Biochemist: The target is the transcriptional regulator AcuR from Mycobacteriaceae, with this sequence: MLSGMVSKSPQSATKLPATAHGRRTRAAIIDAAAQMMYQKGVAATSLDDILAASNTGKSQLYHYFKDRSDLVKAVLERQTELVLQAQPTLAQIDSMEGVEQWAQAILANHEVPGGPFGCPLGSMAAELKNDPAYQPALAAAFHQWQTLLADGLTRMQDRGDLDRTEDPQRLAATVLAALQGGMLMGRATMDITVLRDSIDLAIEGIRRRLRN

The starting nanobody, numbered sequentially along its chain, is: EVQLVESGGGVVQPGRSLRLSCAASGFIFSLSSMHWVRQAPGKGLEWIGNILPDGRTYYNPSLKSLVTISRDDSTNTLYLQMNSLRAEDTAIYYCARSFYGGAVVVGGNLYFDSWGKGTLVTVSS

Structure prediction before any mutation:
């Protein structure tokens, strides 16, 4: 389980329903939408599809979500949560060994036959990147992930392992870009070596910046 | 709200076949990658195989000739057919859902977002 959960972004201040039943209904809508959007894309997932899959009505959906865009933003938050939950060691990184273990765990998740798999967050980003309505939410999602890794790199600087002149946020962004590219291309070509090599190159980039 | 309930376990003689079932509810089964995993007494988790939403199946190479995974999306049921059972197949058998698409326990890291309680299979003469 991730310890030290990342704090909510200002845009994620969605009000929870007052009742347990209302919270379950909202979650069922989000879960159905997240599954469908991951499998077939945001554009290919209609509100009617979501209503049928979550066994809810249109008026129920609009009780919780102002419009489709509001629902998509909630799905984006949910996909971010799922991606970070799949990386339980990320928040505890404080050494080069920890960076390597974290990266190998990601690779191992994709080495299951049938992989590599598309990133739920990356897939939505690729589809939504040109819509200004989603750009702040997309930026917040990637920044949340980036900051967890950057915090680990900062702890390595504080220990004297990583050169204090390095910029942890820039290094973390580079590593995430390699992961996103590796997952996208690895899945598209059904070739795990694309992901493995992308990870290896990014991790070597950090290793070369350690103090001797 | 996600529920996975395995059934079909029990005591079976070596050489026999057995089919396990996993009844799923609380999510869109037809869009989920589903997995079978087992844990023998005193051992770690062993991934058996998966089946993707499009029906493609993949298996642990050491078990590939002994097992078949199938799904029935109309009844939200996952199946594991096991043949030519041996004493080393004694284990608790779990079904699991992978929302993200992957995750098998390697080196103690496991990610499946939902697990069943398991069904015990004992292979004994």
């Amino acid at each position: 389980m991730l310890s030290g959960m990342v704090s909510k972004s200002p845009q994620s201040a969605t009000k929870l329903p007052a009742t347990a039943h209302g919270r379950r209904t909202r979650a069922a809508i989000i879960d159905a939408a997240a599954q469908m959007m991951y499998q077939k894309g945001v554009a290919a997932t209609s509100l009617d599809d979501i209503l049928a899959a979550s066994n809810t009505g249109k008026s129920q959906l609009y009780h919780y979500f102002k419009d489709r865009s509001d629902l998509v933003k909630a799905v984006l938050e949910r996909q971010t949560e799922l991606v970070l939950q799949a990386q339980p060691t990320l928040a505890q990184i404080d050494s080069m060994e920890g960076v390597e273990q974290w990266a190998q765990a990601i690779l191992a998740n994709h080495e299951v036959p049938g992989g590599p798999f598309g990133c739920p967050l990356g897939s939505m980003a690729a589809e939504l990147k040109n819509d200004p309505a989603y750009q702040p939410a997309l930026a917040a999602a990637f920044h949340q992930w980036q900051t967890l890794l950057a915090d680990g790199l900062t702890r390595m600087q504080d220990r004297g392992d990583l050169d204090r002149t390095e910029d942890p946020q820039r290094l973390a962004a580079t590593v995430l870009a390699a992961l996103q590219g590796g997952m996208l291309m690895g899945r598209a070509t059904m070739d795990i070596t694309v992901l493995r090599d992308s990870i290896d190159l990014a991790i070597e980039g950090i290793r070369r910046r350690l103090r001797n | 709200e996600v529920q996975l309930v395995e059934s079909g376990g029990g005591v079976v003689q070596p050489g026999r076949s057995l089919r396990l079932s996993c009844a799923a509810s609380g999510f869109i089964f037809s869009l989920s990658s589903m997995h079978w995993v087992r844990q023998a007494p005193g051992k770690g988790l062993e991934w058996i195989g998966n089946i993707l939403p499009d029906g493609r199946t993949y298996y642990n190479p050491s078990l590939k000739s002994l097992v078949t995974i199938s799904r029935d999306d109309s009844t939200n049921t996952l199946y594991l057919q096991m043949n030519s059972l041996r004493a080393e197949d004694t284990a608790i058998y779990y079904c699991a859902r992978s929302f993200y698409g992957g995750a098998v326990v390697v080196g103690g890291n496991l990610y499946f977002d939902s697990w069943g309680k398991g069904t015990l299979v004992t292979v004994s003469s």

Structural biologist: All structures and binding effects here are predicted rather than measured, and could be mistaken.

Biochemist: The first variant is L31N+Y111M. In the binder's CDR1, L31 rests against target Q35, M36 and Q39, with a backbone hydrogen bond to Q39. Y111 in CDR3 has no consistent contact. Would the pair be worth keeping for binding?

Structural biologist: No, predicted binding declines sharply, and no reliable pose emerges. Polar asparagine may be a poor replacement for leucine beside target M36, though either substitution could be responsible.

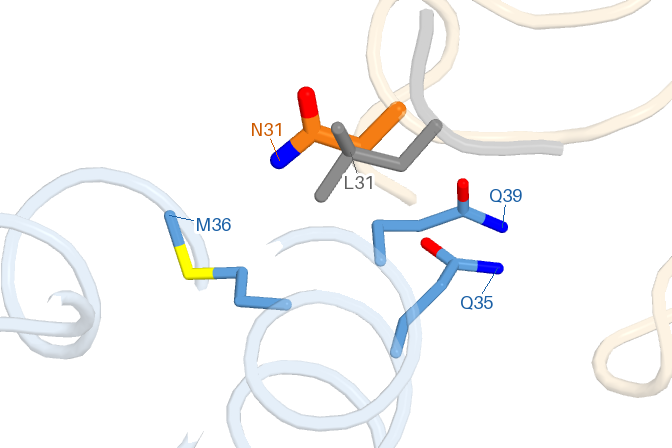
Binder L31N beside target Q35, M36 and Q39, with the old side chain gray, the new one orange and target residues blue. Only one of the repeated predictions is pictured each time, with dashes for its possible hydrogen bonds; some don't hold up in repeat predictions, and the text doesn't count them.

Biochemist: Binder F27 in CDR1 grazes target D31 and Q35, while G102 in CDR3 grazes target N109 and F117. Would I regret ordering F27Q+G102F?

Structural biologist: Probably; modelled binding gets worse. The binder's placement is too uncertain for contacts to explain why.

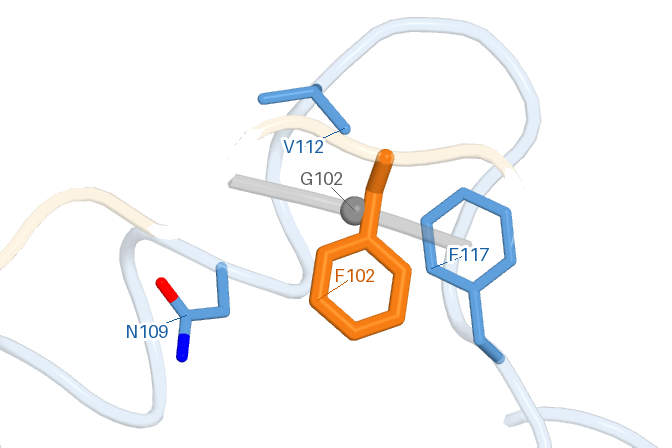
Binder G102F with target N109, V112 and F117.

Biochemist: L31D+S32F replaces the leucine lying against target Q35, M36 and Q39, and the neighboring serine that hydrogen-bonds to Q35. Is that a neutral change?

Structural biologist: No, it's predicted to be highly detrimental, with no dependable pose. Burying aspartate's charge could be costly, and phenylalanine cannot make serine's side-chain hydrogen bond, but their effects aren't separated.

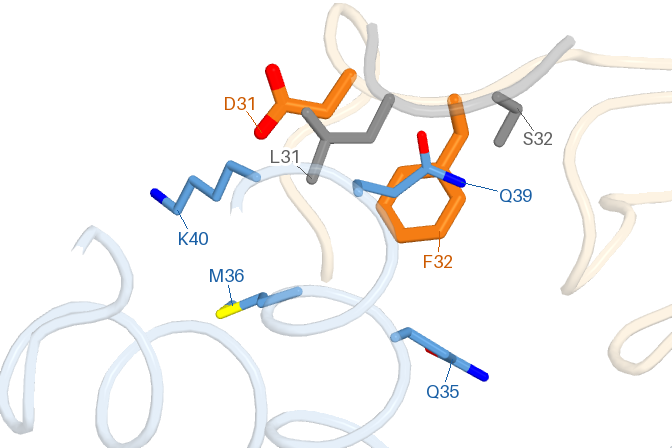
Binder L31D+S32F with target Q35, M36, Q39 and K40.

Biochemist: Binder I28 in CDR1 nestles among target A32, Q35, M36 and A53, its backbone bonded to Q35. A103 in CDR3 brushes target N109 and V112. Claim: I28V+A103P and the running best, still the starting design, bind about equally. True or false?

Structural biologist: True, about equally in the prediction. The pose shifts, and valine keeps the backbone bond but packs against only A32 and A53. Proline meets target V112, and CDR3 gains contacts with target A86, P88 and N109, while binder N50 loses its hydrogen bond to target P113. Gains and losses may cancel.

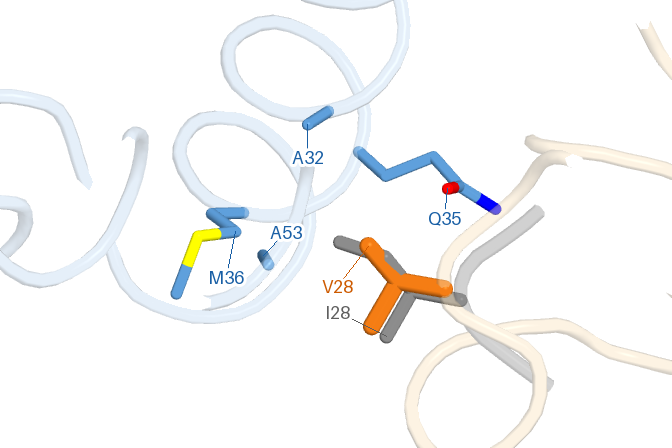
Binder I28V with target A32, Q35, M36 and A53.

Biochemist: I28V+V104I shortens that same isoleucine and enlarges CDR3's V104, which lies against target V112. Does it make the binder less effective?

Structural biologist: No, it's computed to be about equally effective. V28 lacks the contact with target M36, and I104 meets target N109 instead of V112. Binder N50 again loses its hydrogen bond. Exchanges between these similar branched side chains seem tolerated.

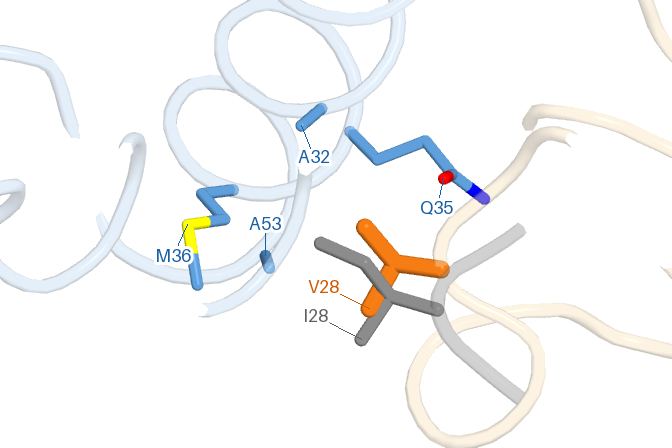
Binder I28V amid target A32, Q35, M36 and A53.

Biochemist: Binder S32 hydrogen-bonds to target Q35, and R56 in CDR2 sits near the like charge of target R187. If S32Y+R56F were adopted, would it be worth keeping?

Structural biologist: No, predicted binding declines. F56 removes the charge pairing but finds no steady partner. Y32 leans on target Q35 without the hydrogen bond, the pose moves, and binder I28 loses its hold on Q35 and M36. Tyrosine's bulk may displace CDR1, outweighing any electrostatic relief.

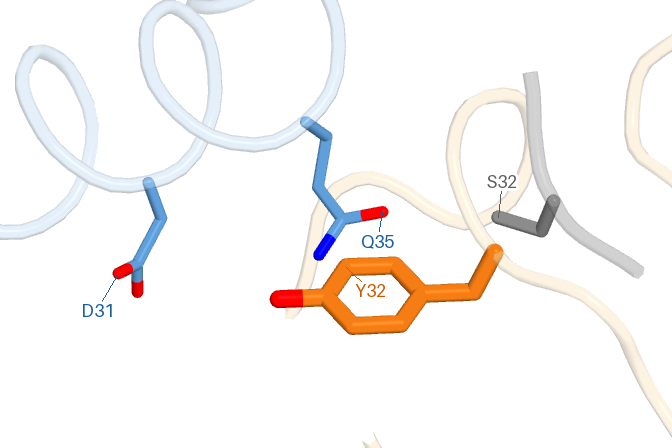
Binder S32Y with target D31 and Q35.

Biochemist: Binder A103 skims target N109 and V112, and binder V104 rests on V112. Is A103P+V104I neutral for binding?

Structural biologist: Yes, essentially neutral in the model, so the starting design stays. Proline contacts target V112 and isoleucine target A86. Binder V105 and V106 engage target N109 and P88 respectively, but losing binder N50's hydrogen bond may offset that.

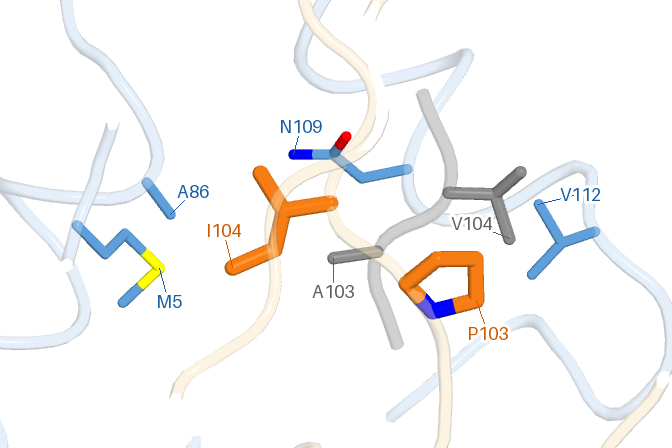
Binder A103P+V104I with target A86, N109 and V112, the old binder laid onto the new pose.

Biochemist: I28M+V104F changes the residue among target A32, Q35, M36 and A53, and the one against target V112. Claim: this variant binds about as well as the running best. True or false?

Structural biologist: False; it's expected to bind worse. With no trustworthy pose, I can only infer that one or both sites prefer compact, branched side chains to flexible methionine or a large ring.

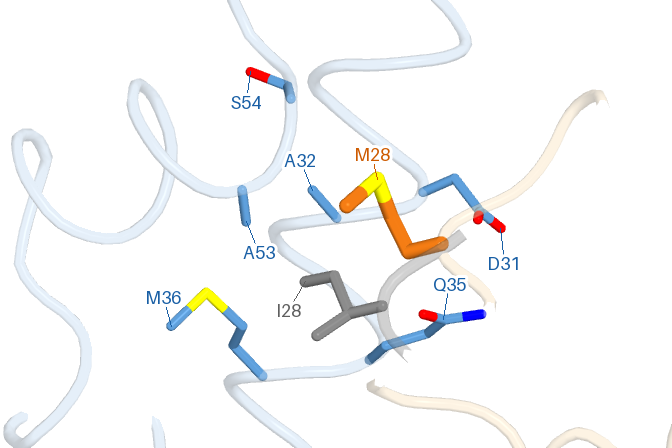
Binder I28M with target A32, Q35, M36 and A53.

Biochemist: In CDR3, F99 lies against target A34, Q35 and L82, while G102 hardly reaches target N109 and F117. Does F99L+G102I render the binder less effective?

Structural biologist: No, far more effective by prediction, and it becomes the running best. In a shifted pose, L99 keeps only L82, while I102 packs against target N109, H110 and F117. Binder V104 gains target A86 and P88, and binder V105 gains target A108. Isoleucine plausibly fills space that glycine leaves empty, though the smaller leucine may also help the loop settle.

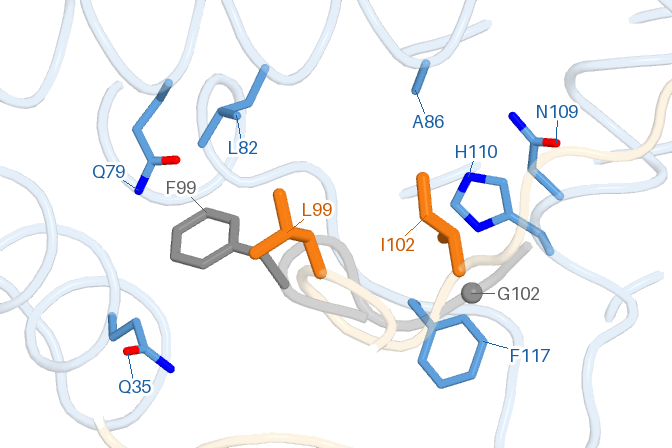
Binder F99L+G102I with target Q35, L82, N109, H110 and F117.

Biochemist: On that background, S32N+V106Y replaces the serine bonded to target Q35 and a CDR3 valine with no regular partner. Is it something I'd regret ordering?

Structural biologist: Probably; computed binding gets much worse, and the binder can't be placed with confidence. Every variant enlarging S32 so far fares poorly, suggesting limited room, but each carries a second substitution.

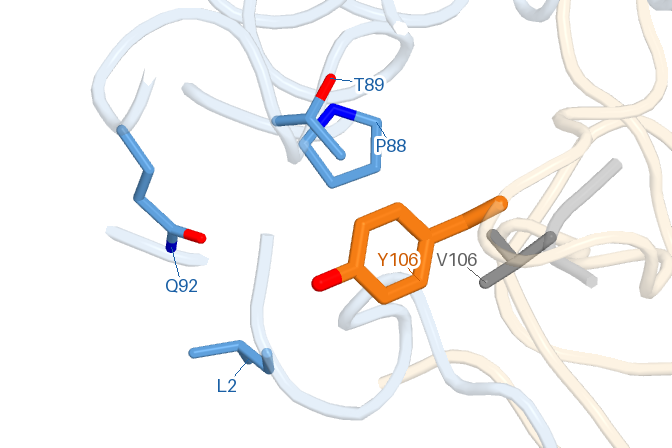
Binder V106Y with target L2, P88, T89 and Q92.

Biochemist: Binder Y100 now contacts target Y38, Q79, L82 and P120, and hydrogen-bonds to Q79. The binder's own N109, also in CDR3, has no stable contact. Is Y100W+N109R a neutral change?

Structural biologist: No, it's predicted to be beneficial, and both substitutions join the running best. The pose adjusts, and W100 packs against target Y38, L82, P120 and now V83, still bonding to Q79. R109 only brushes target M1. The larger indole probably covers this hydrophobic patch better while retaining a hydrogen-bond donor, though arginine may contribute.

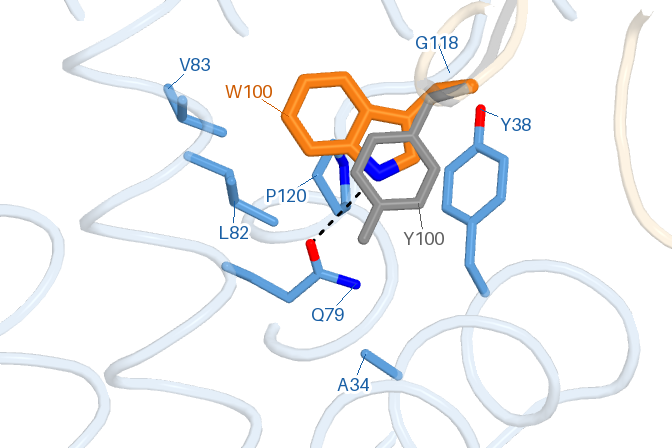
Binder Y100W with target Y38, Q79, L82, V83 and P120.

Biochemist: Binder L31 still sits against target Q35, M36 and Q39, and G101 in CDR3 lightly touches target V112 and F117. Claim: L31F+G101F and the new running best bind about equally. True or false?

Structural biologist: False; the variant binds far worse in the prediction. F31 keeps M36 and Q39 but loses Q35. F101 occupies target Y38, L82, V83 and P120, the patch used by binder W100, which loses V83. Binder L99 leaves target L82, and binder A103 loses its backbone hydrogen bond with target N109. The two CDR3 rings seem to compete for one site.

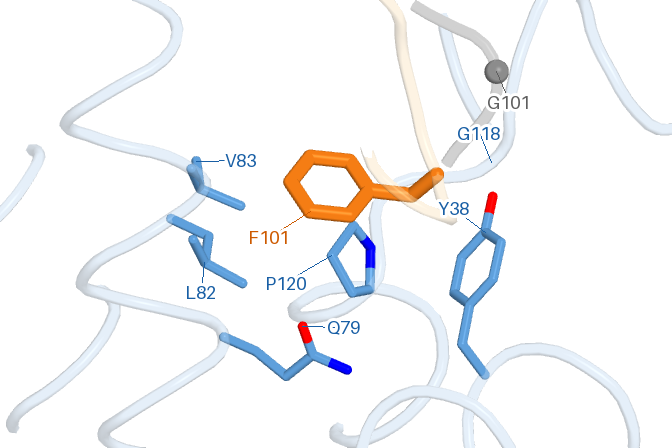
Binder G101F with target Y38, L82, V83 and P120, the old binder laid onto the new pose.

Biochemist: Binder L99 rests on target L82, with G101 just reaching target V112 and F117. Does L99F+G101F make binding less effective?

Structural biologist: Yes, much less effective as modelled. F99 retains L82, while F101 takes the same patch and adds a backbone hydrogen bond to target Y38. Binder W100 loses target V83 and P120, and binder A103's backbone bond goes again. The new contacts apparently don't repay the disruption of the loop.

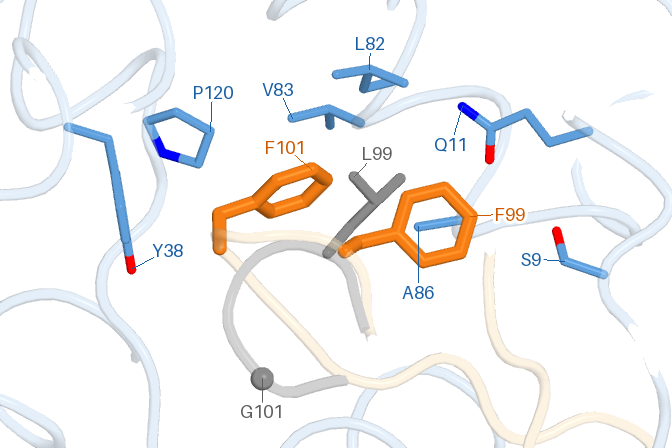
Binder L99F+G101F with target Y38, L82, V83 and P120, the old binder laid onto the new pose.

Biochemist: L31F+V106I changes the leucine against target Q35, M36 and Q39, and the valine now grazing target P88. Would it be worth keeping?

Structural biologist: Not especially; predicted binding barely changes, so it isn't carried forward. I106 settles against P88. F31 keeps its packing with M36 and Q39 but loses Q35 and the backbone bond to Q39. Since L31F is tolerated here, G101F is the likelier cause of the large drop with L31F+G101F.

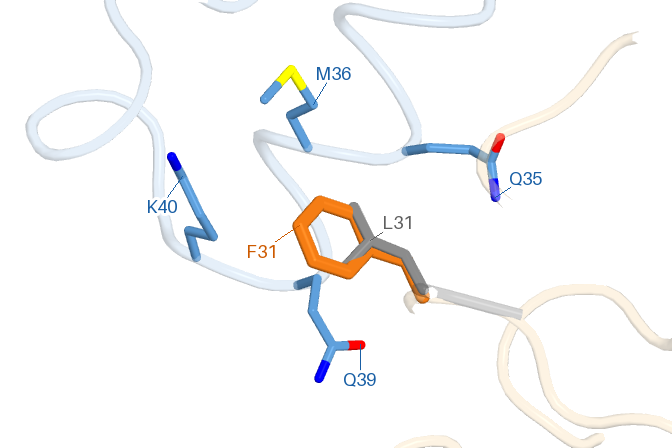
Binder L31F with target Q35, M36, Q39 and K40.

Biochemist: Binder I102 fits against target N109, H110 and F117, and binder V106 skims target P88. Would I regret ordering I102G+V106I?

Structural biologist: Probably; binding is expected to worsen. I106 again meets P88, but G102 makes only glancing contacts. The pose shifts, and binder A103 and V105 both lose their backbone hydrogen bonds to target N109. Because V106I is tolerated alongside L31F, the likely cause is losing I102, whose packing may hold the loop in position for those bonds.

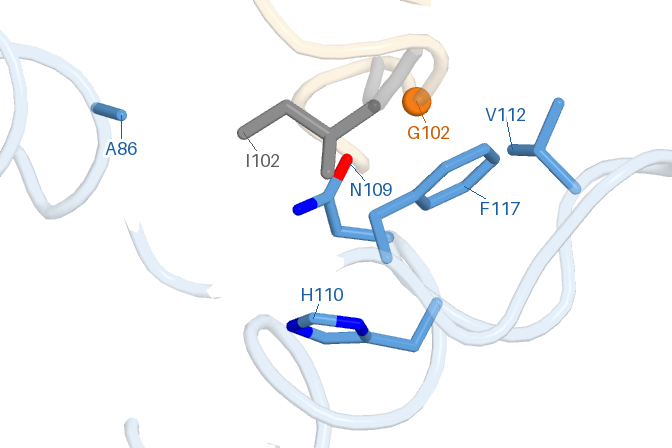
Binder I102G with target N109, H110, V112 and F117.

Biochemist: Which design is best overall?

Structural biologist: The one carrying F99L+Y100W+G102I+N109R. It has a confidently modelled interface and is predicted to bind far better than the start. Its sequence is: EVQLVESGGGVVQPGRSLRLSCAASGFIFSLSSMHWVRQAPGKGLEWIGNILPDGRTYYNPSLKSLVTISRDDSTNTLYLQMNSLRAEDTAIYYCARSLWGIAVVVGGRLYFDSWGKGTLVTVSS

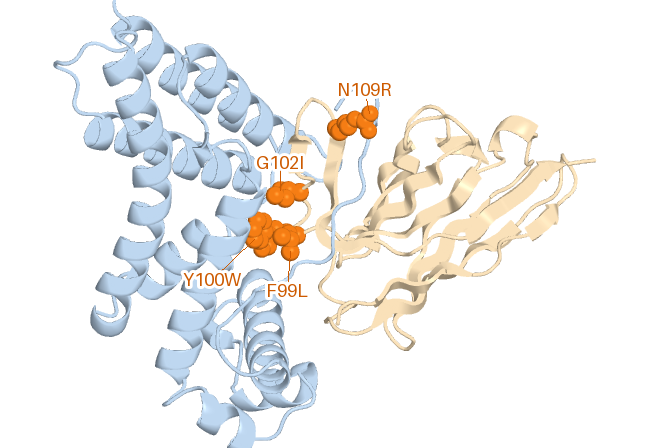
The whole final complex, with the target pale blue, the binder pale orange and side chains that differ from the start as orange spheres.

Biochemist: So what does this target want from a binder?

Structural biologist: The predictions favor a hydrophobic CDR3 with bulk in particular places, although paired substitutions make each position's preference an inference. Tryptophan at 100 covers target Y38, L82, V83 and P120 and bonds to Q79, with leucine at 99 sharing L82. Isoleucine at 102 fills the space by target N109, H110 and F117. Binder V104 and V105 cover target A86, P88 and A108, while the backbone at 103 and 105 bonds to target N109.

In CDR1, they favor a branched aliphatic residue at 28, a hydrophobic one at 31 and small, hydrogen-bonding serine at 32, gathered around target Q35, M36 and Q39. Binder W47, N50 and Y58 hold the target loop at P113 and G114, though no variant substitutes them.

They argue against polar or charged residues at 31, larger ones at 32, a return to glycine at 102, and especially a ring at 101 that competes with W100.